Interviewer: The target is a SirA family protein from Ferroglobus: MEADKILDLSGEVCPVTAIKTRAEFNKLREGETLKVVFTSKKSAESVAAEFRKNLVKAYVDGNKYVLILKR

The starting antibody Fv is: VH: EVQLVESGGGLVQPGGSLRLSCAASGFTISSYAMHWVRQAPGKGLEWVASISTGRGSISYADSVKGRFTISADTSKNTAYLQMNSLRAEDTAVYYCARGLGTVEDDSNDGFAYWGQGTLVTVSS VL: DIQMTQSPSSLSASVGDRVTITCRASQSIDSGVAWYQQKPGKAPKLLIYSDFLLQSGVPSRFSGSRSGTDFTLTISSLQPEDFATYYCQQSDSYPITFGQGTKVEIK

Modelled complex:
């Protein structure tokens, strides 16, 4: 899945994953997309819940959890 | 171990009443949303009612509003469904279910535990 | 009310096939979608929650995804024990609603 920007949070855990996702999401222009990649299931669950209104795609790729957020 | 056991189903005439019980073990029902879901023979799943005693909230499907009452007795760790003015279309297996996370969890979006179901037949 | 339109209503497939079931929400939803497996005479079993997260004890051949208002359950390699009916569910707003179900038959 392609996105305008990518944030790889592999190896990171909450609350750092939420903080970094918020920071990058707030930098997006209207309509831009951010791909966020996690290895932590709990982090992916938490960030998906926080950003559900902007969550256009969510899936698993191997051992990674992937979200695509749209501003 | 989390378990839910429904009881109280049976044969009843139209206009009659039944009370279903959902005895819970392995968790405290006041910490979770509890749900009743029914399935008519050969049909899909239909949500009936939900209760969250911890949040003091109750919701009903339109098809049962005014006829069914969901409640819980935390001292017995048991949820109930009082069904009045029963109709033929209420014939179904009734399941109780528990949400995945506690009522404090923002992402409580699945019914992780189900009972075995209890059959209610409404027939003349 | 949010309607969950599930397709197909039934399918037949061989052991080892990749199977895809789709559920479309009638509007954008802010909570996750759940997927259930139900075998005849048994209660539903939770497979997927939060759109894409695998429930504990569920085989890794099951996966879920969200794309807009479309939600997908995939079985990567169908096994004989996967003969069942599958339901999606939204719990974003009351009334809680399920898809109509997809019956999967093994050839």
């Amino acid at each position: 899945m392609e996105a305008d920007k990518i944030l790889d949070l592999s190896g990171e855990v909450c609350p750092v994953t939420a903080i970094k996702t918020r920071a990058e999401f707030n930098k997006l222009r209207e309509g831009e997309t951010l791909k966020v990649v996690f290895t932590s299931k709990k982090s992916a669950e938490s960030v998906a819940a926080e950003f559900r209104k902007n969550l256009v795609k969510a899936y698993v790729d191997g051992n990674k959890y992937v979200l695509i957020l749209k501003r | 171990e989390v378990q839910l056991v429904e009881s109280g189903g049976g044969l009843v005439q139209p206009g009659g009443s039944l009370r279903l019980s959902c005895a819970a073990s392995g968790f405290t029902i006041s910490s979770y949303a509890m749900h009743w879901v029914r399935q008519a023979p050969g049909k899909g799943l239909e949500w009936v009612a939900s209760i969250s005693t911890g949040r003091g909230s109750i919701s009903y499907a339109d098809s049962v509003k005014g006829r069914f009452t969901i409640s819980a007795d935390t001292s017995k760790n048991t949820a109930y469904l009082q069904m009045n003015s029963l109709r033929a279309e209420d014939t179904a297996v009734y399941y109780c279910a528990r949400g995945l996370g506690t009522v404090e969890d923002d992402s409580n979006d699945g019914f992780a535990y189900w009972g075995q179901g209890t059959l209610v037949t409404v027939s003349s | 009310d949010i309607q969950m339109t599930q397709s197909p209503s039934s399918l037949s497939a061989s052991v080892g096939d990749r199977v895809t079931i789709t559920c479309r929400a009638s509007q954008s939803i802010d909570s996750g979608v759940a997927w259930y497996q139900q075998k005849p005479g048994k209660a539903p079993k939770l497979l997927i929650y939060s759109d894409f997260l695998l429930q504990s004890g569920v085989p890794s051949r099951f996966s879920g995804s969200r794309s807009g208002t479309d939600f997908t359950l995939t079985i990567s390699s169908l096994q004989p024990e996967d003969f069942a009916t599958y339901y999606c569910q939204q719990s974003d707003s009351y009334p809680i609603t399920f898809g109509q179900g997809t019956k999967v038959e093994i050839k």

Designer: All the structures and binding effects here are computed predictions, with no measurement behind them.

Interviewer: Numbering each chain sequentially, the first mutation is VL S31N, in CDR-L1. What happens?

Designer: The variant is expected to be a stronger binder and becomes the parent sequence. Serine only grazes target R52, whereas asparagine hydrogen-bonds to it. The longer side chain probably brings an acceptor oxygen within reach of the arginine.

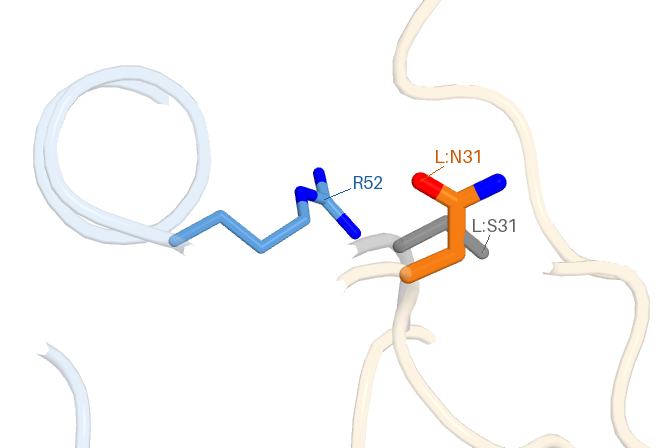
VL S31N beside target R52, with the old side chain in gray, the new one in orange and the target in blue. Throughout, dashed lines are the polar contacts of just the one model drawn; a bond that most other predictions lack is treated as absent in the text.

Interviewer: What about VH R55S in CDR-H2, VH V103A in CDR-H3 and VL L53F in CDR-L2 together?

Designer: The modelled interface is about as good as before, so none is kept. Neither VH position has a steady target contact before or after. VL F53 retains leucine's contacts with target K41, E45 and Y65 and adds A44. Meanwhile, VL F52 loses its contact with A44, and VL D30 loses a salt bridge to target K53. Gains and losses may cancel, but the mutations cannot be judged separately.

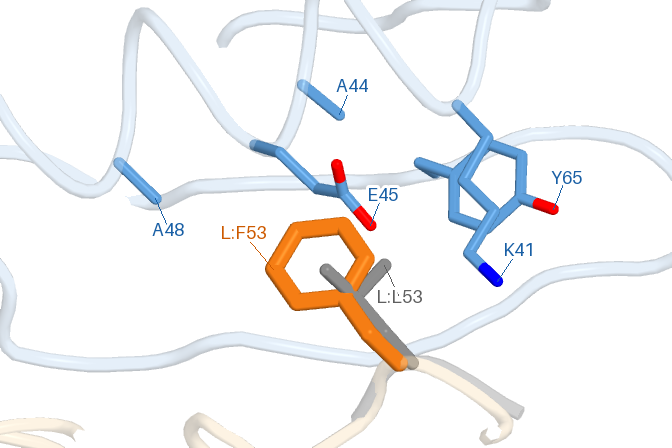
VL L53F with target K41, A44, E45, A48 and Y65.

Interviewer: How does VH D109S in CDR-H3 fare with VL D30G in CDR-L1 and VL F52I in CDR-L2?

Designer: This variant outperforms the parent sequence in silico, and all three mutations carry forward. VH 109 has no lasting target contact either way. Glycine at VL 30 gives up aspartate's packing against target R52 and K53 and its salt bridge to K53, and only brushes R52. Isoleucine at VL 52 still meets target A58, Y59 and Y65, but no longer A44 or L67. These losses do not explain the gain, and no single mutation can take the credit.

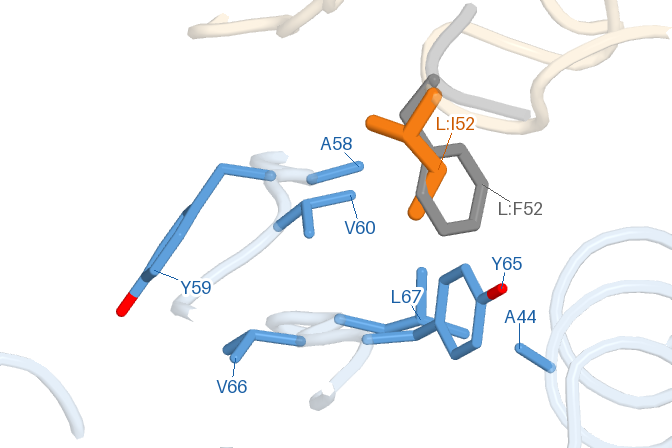
VL F52I with target residues including A44, A58, Y59, Y65 and L67.

Interviewer: And VH S107E, in CDR-H3?

Designer: The modelled interface deteriorates sharply, so serine stays. It rests against A49 on a target helix, while glutamate finds no stable partner. A longer, charged side chain may be a poor match for alanine's small nonpolar surface.

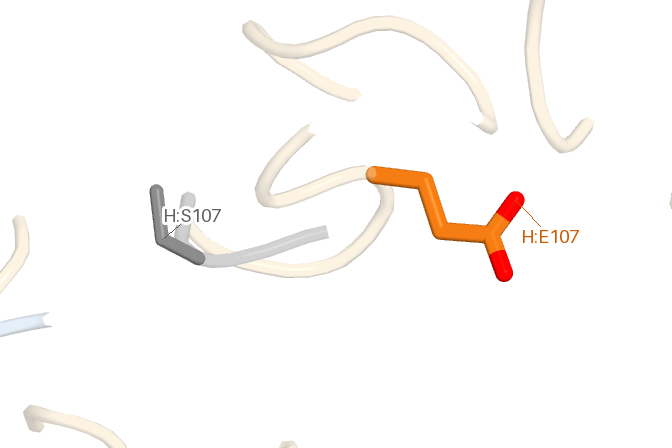
VH S107E, with the old binder laid onto the new pose and no target residue near enough to draw.

Interviewer: What does VL G30Q do?

Designer: It is expected to make a much weaker binder and is dropped. Glycine lightly touches target R52, but with glutamine the antibody cannot be placed confidently on the target. That leaves no reliable contacts to explain the decline.

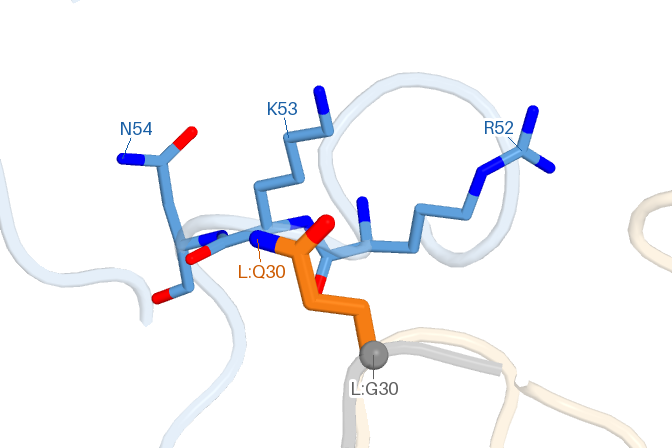
VL G30Q laid onto the earlier design's pose, near target R52, K53 and N54.

Interviewer: What about VL L53F on its own?

Designer: The modelled interface improves greatly, making this the parent sequence. Phenylalanine again adds target A44 to the K41, E45 and Y65 that leucine touches. Its broad ring plausibly fills the space between the helix residues and the strand's tyrosine better. Elsewhere, VL Y49 gains a hydrogen bond to target E45, although VH S107 leaves target A49 and VL I52 leaves target Y65.

The earlier variant containing this mutation shows no gain. Perhaps a neighbouring phenylalanine at VL 52 competes for the space around target A44, but the two variants differ at other positions too.

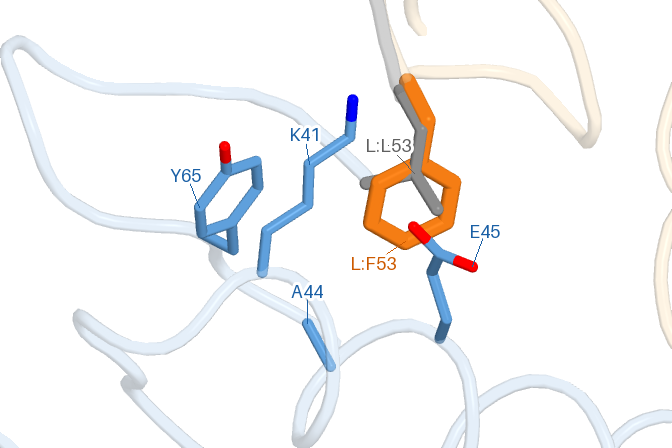
VL L53F among target K41, A44, E45 and Y65.

Interviewer: How does VL F53I compare?

Designer: It underperforms by a wide margin in silico, and phenylalanine stays. Isoleucine keeps target K41 and Y65 but loses A44 and E45. Next door, VL I52 regains target Y65 and loses V60. A smaller, branched side chain apparently cannot span the patch that the ring covers.

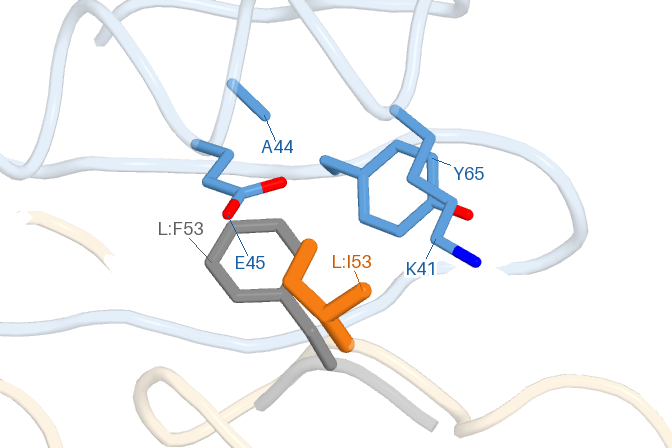
VL F53I with target K41, A44, E45 and Y65.

Interviewer: And VL F53V?

Designer: This variant is expected to be a far weaker binder, so it is set aside. The ring's packing against target K41, A44, E45 and Y65 gives way to an uncertain binding arrangement. Valine is smaller still than isoleucine, which fits the idea that hydrophobicity without reach is insufficient here.

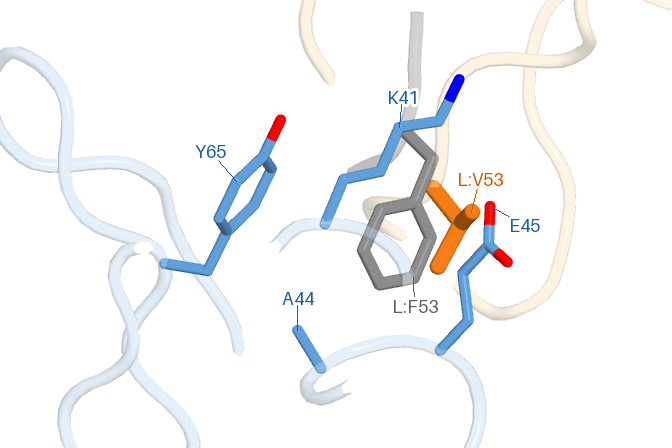
VL F53V with target K41, A44, E45 and Y65.

Interviewer: Back in CDR-L1, what comes of VL G30Y?

Designer: It performs on a par with the parent sequence in silico, and glycine remains. Tyrosine lies against target R52 and K53, where glycine only skims R52. Aromatic rings can pack along such long basic side chains, but the added contact brings no clear predicted benefit.

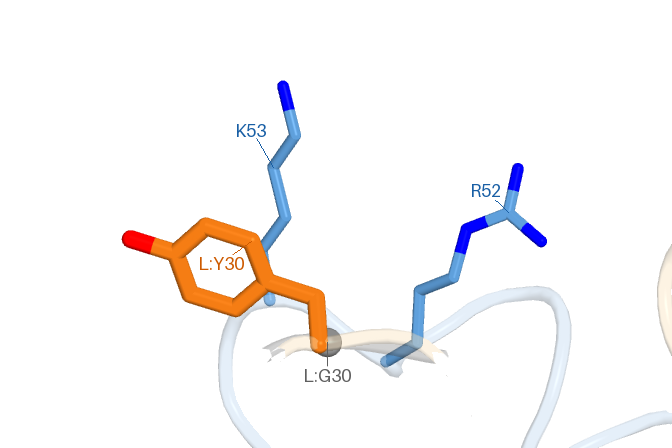
VL G30Y beside target R52 and K53.

Interviewer: What happens with VH E104S in CDR-H3, plus VL I52V and VL F53L?

Designer: The modelled interface deteriorates severely, and none is adopted. In the parent sequence, VH E104 has no consistent target contact, VL I52 lies against target A58, Y59 and V60, and VL F53 covers the patch around target A44. The variant has no dependable placement. Shrinking adjacent hydrophobic side chains may remove too much packing, though the individual effects are not separated.

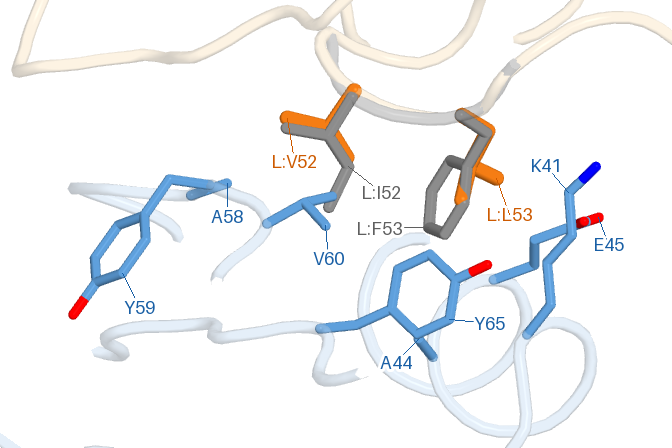
VL I52V and VL F53L laid onto the earlier design's pose, with target K41, A44, E45, A58, Y59, V60 and Y65.

Interviewer: How about VL Y49Q in the framework, with VL D51S and VL I52P in CDR-L2?

Designer: That combination underperforms heavily in silico and is discarded. Beforehand, VL Y49 hydrogen-bonds to target K41 and E45, VL D51 just reaches target L55, and VL I52 sits on the strand around target Y59. Afterwards, the complex is too uncertain to assign contacts. Glutamine may not replace tyrosine's bonds, and proline could distort the loop, but no one mutation can be blamed.

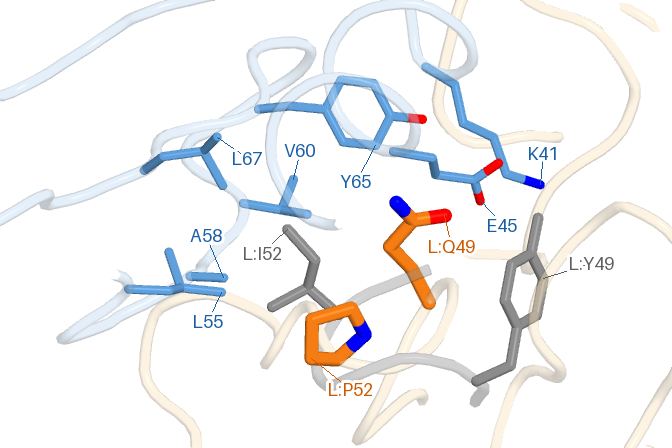
VL I52P and VL Y49Q with target residues including K41, E45, A58 and V60.

Interviewer: What does VL Y49N do alone?

Designer: A much weaker binder is expected, so tyrosine is retained. Its hydrogen bonds to target K41 and E45 and its packing against E45 disappear, and asparagine makes no persistent contact instead. VH N108 also loses its hydrogen bond to E45. Asparagine is polar but probably too short to sustain this network.

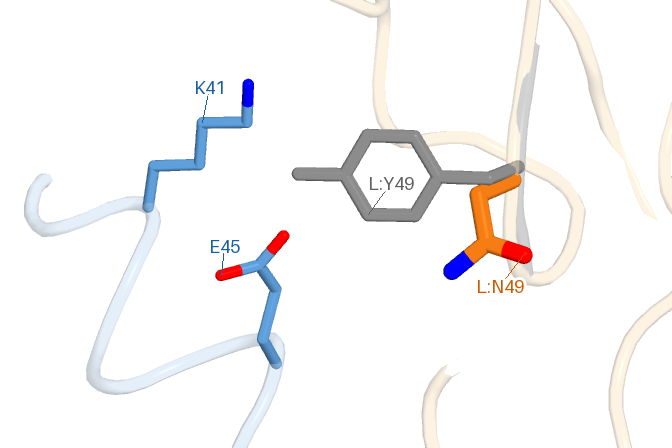
VL Y49N with target K41 and E45.

Interviewer: How does VL G30Q fare in the current parent sequence?

Designer: Predicted binding is essentially unchanged, and glycine stays. Glutamine settles against target R52 and K53, replacing glycine's faint touch on R52. The same mutation is very costly with leucine at VL 53, the only difference between the two backgrounds. Phenylalanine there may anchor the interface well enough to tolerate it.

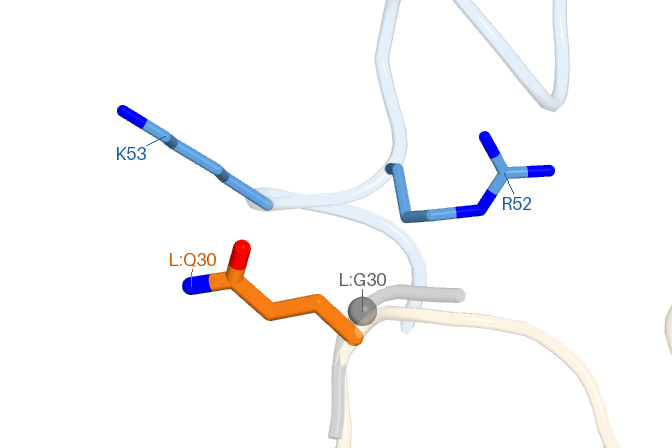
VL G30Q beside target R52 and K53.

Interviewer: What about VL L54F, in CDR-L2?

Designer: The modelled interface deteriorates markedly, so leucine is kept. Both residues make a backbone hydrogen bond to target K41. Elsewhere, VL R66 gains a hydrogen bond to the backbone of target L55, while VH N108 loses its bond to target E45. The bulkier ring might shift the antibody indirectly, but the local contacts do not explain so large a drop.

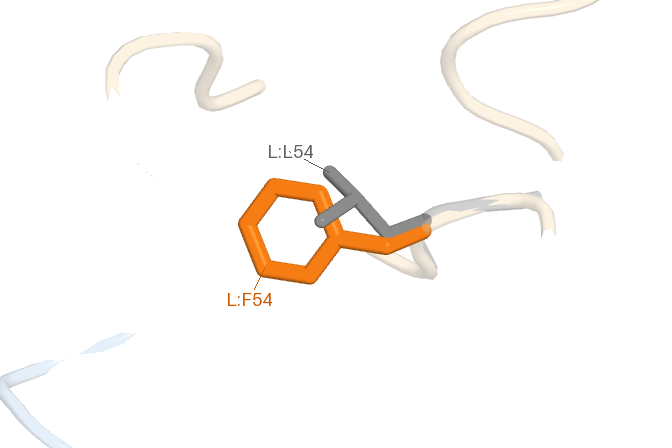
VL L54F, with no target residue close enough to be drawn.

Interviewer: And VL F53R?

Designer: In silico it greatly underperforms the parent sequence, which stands. Phenylalanine contacts target K41, A44, E45 and Y65, whereas the arginine variant has no convincing docked position. Arginine could in principle pair with E45, but it would also bring positive charge near K41, and its flexible chain is probably a poor substitute for the ring.

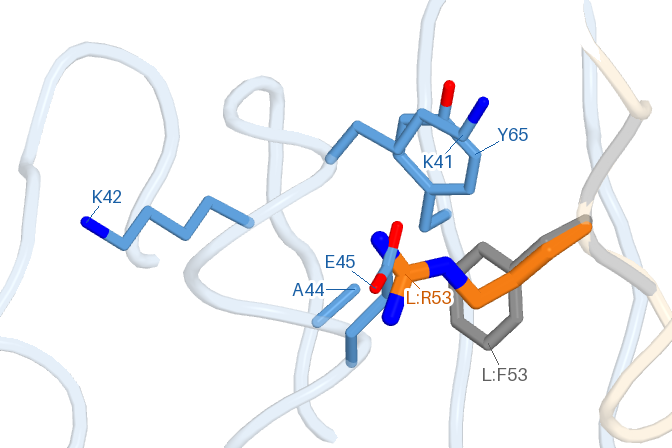
VL F53R laid onto the earlier design's pose, with target K41, K42, A44, E45 and Y65.

Interviewer: Which design is best overall?

Designer: The one carrying VH D109S and VL D30G, S31N, F52I and L53F. It is expected to be a far stronger binder than the starting antibody, and its interface is predicted with confidence.

Its sequence is: VH: EVQLVESGGGLVQPGGSLRLSCAASGFTISSYAMHWVRQAPGKGLEWVASISTGRGSISYADSVKGRFTISADTSKNTAYLQMNSLRAEDTAVYYCARGLGTVEDDSNSGFAYWGQGTLVTVSS VL: DIQMTQSPSSLSASVGDRVTITCRASQSIGNGVAWYQQKPGKAPKLLIYSDIFLQSGVPSRFSGSRSGTDFTLTISSLQPEDFATYYCQQSDSYPITFGQGTKVEIK

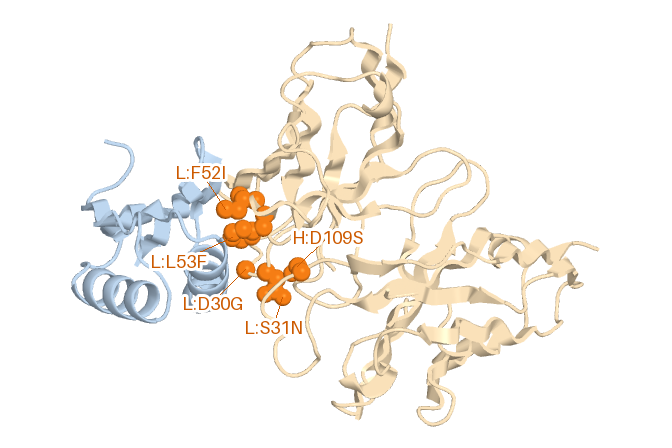
The whole final complex, with the target in pale blue, the binder in pale orange and side chains that differ from the start as orange spheres.

Interviewer: What does this target want from a binder?

Designer: The predictions favor an interface carried mostly by VL. They prefer phenylalanine at VL 53, spanning target K41, A44, E45 and Y65, and tyrosine at VL 49, hydrogen-bonding to K41 and E45. VH N108 and the backbone of VL L54 add bonds to that charged pair, while asparagine at VL 31 supplies an amide for target R52.

Along the target's strand, hydrophobic VL I52 covers A58, Y59 and V60, although its own benefit is never isolated. The framework contributes too: VL S65 touches target Y59, and VL R66 and G68 pair backbone to backbone with target A58 and V56, respectively. With VL F53 present, VL 30 accepts glycine, tyrosine or glutamine about equally.

The predictions argue against aliphatic side chains or arginine at VL 53, a short amide at VL 49, phenylalanine at VL 54 and glutamate at VH 107.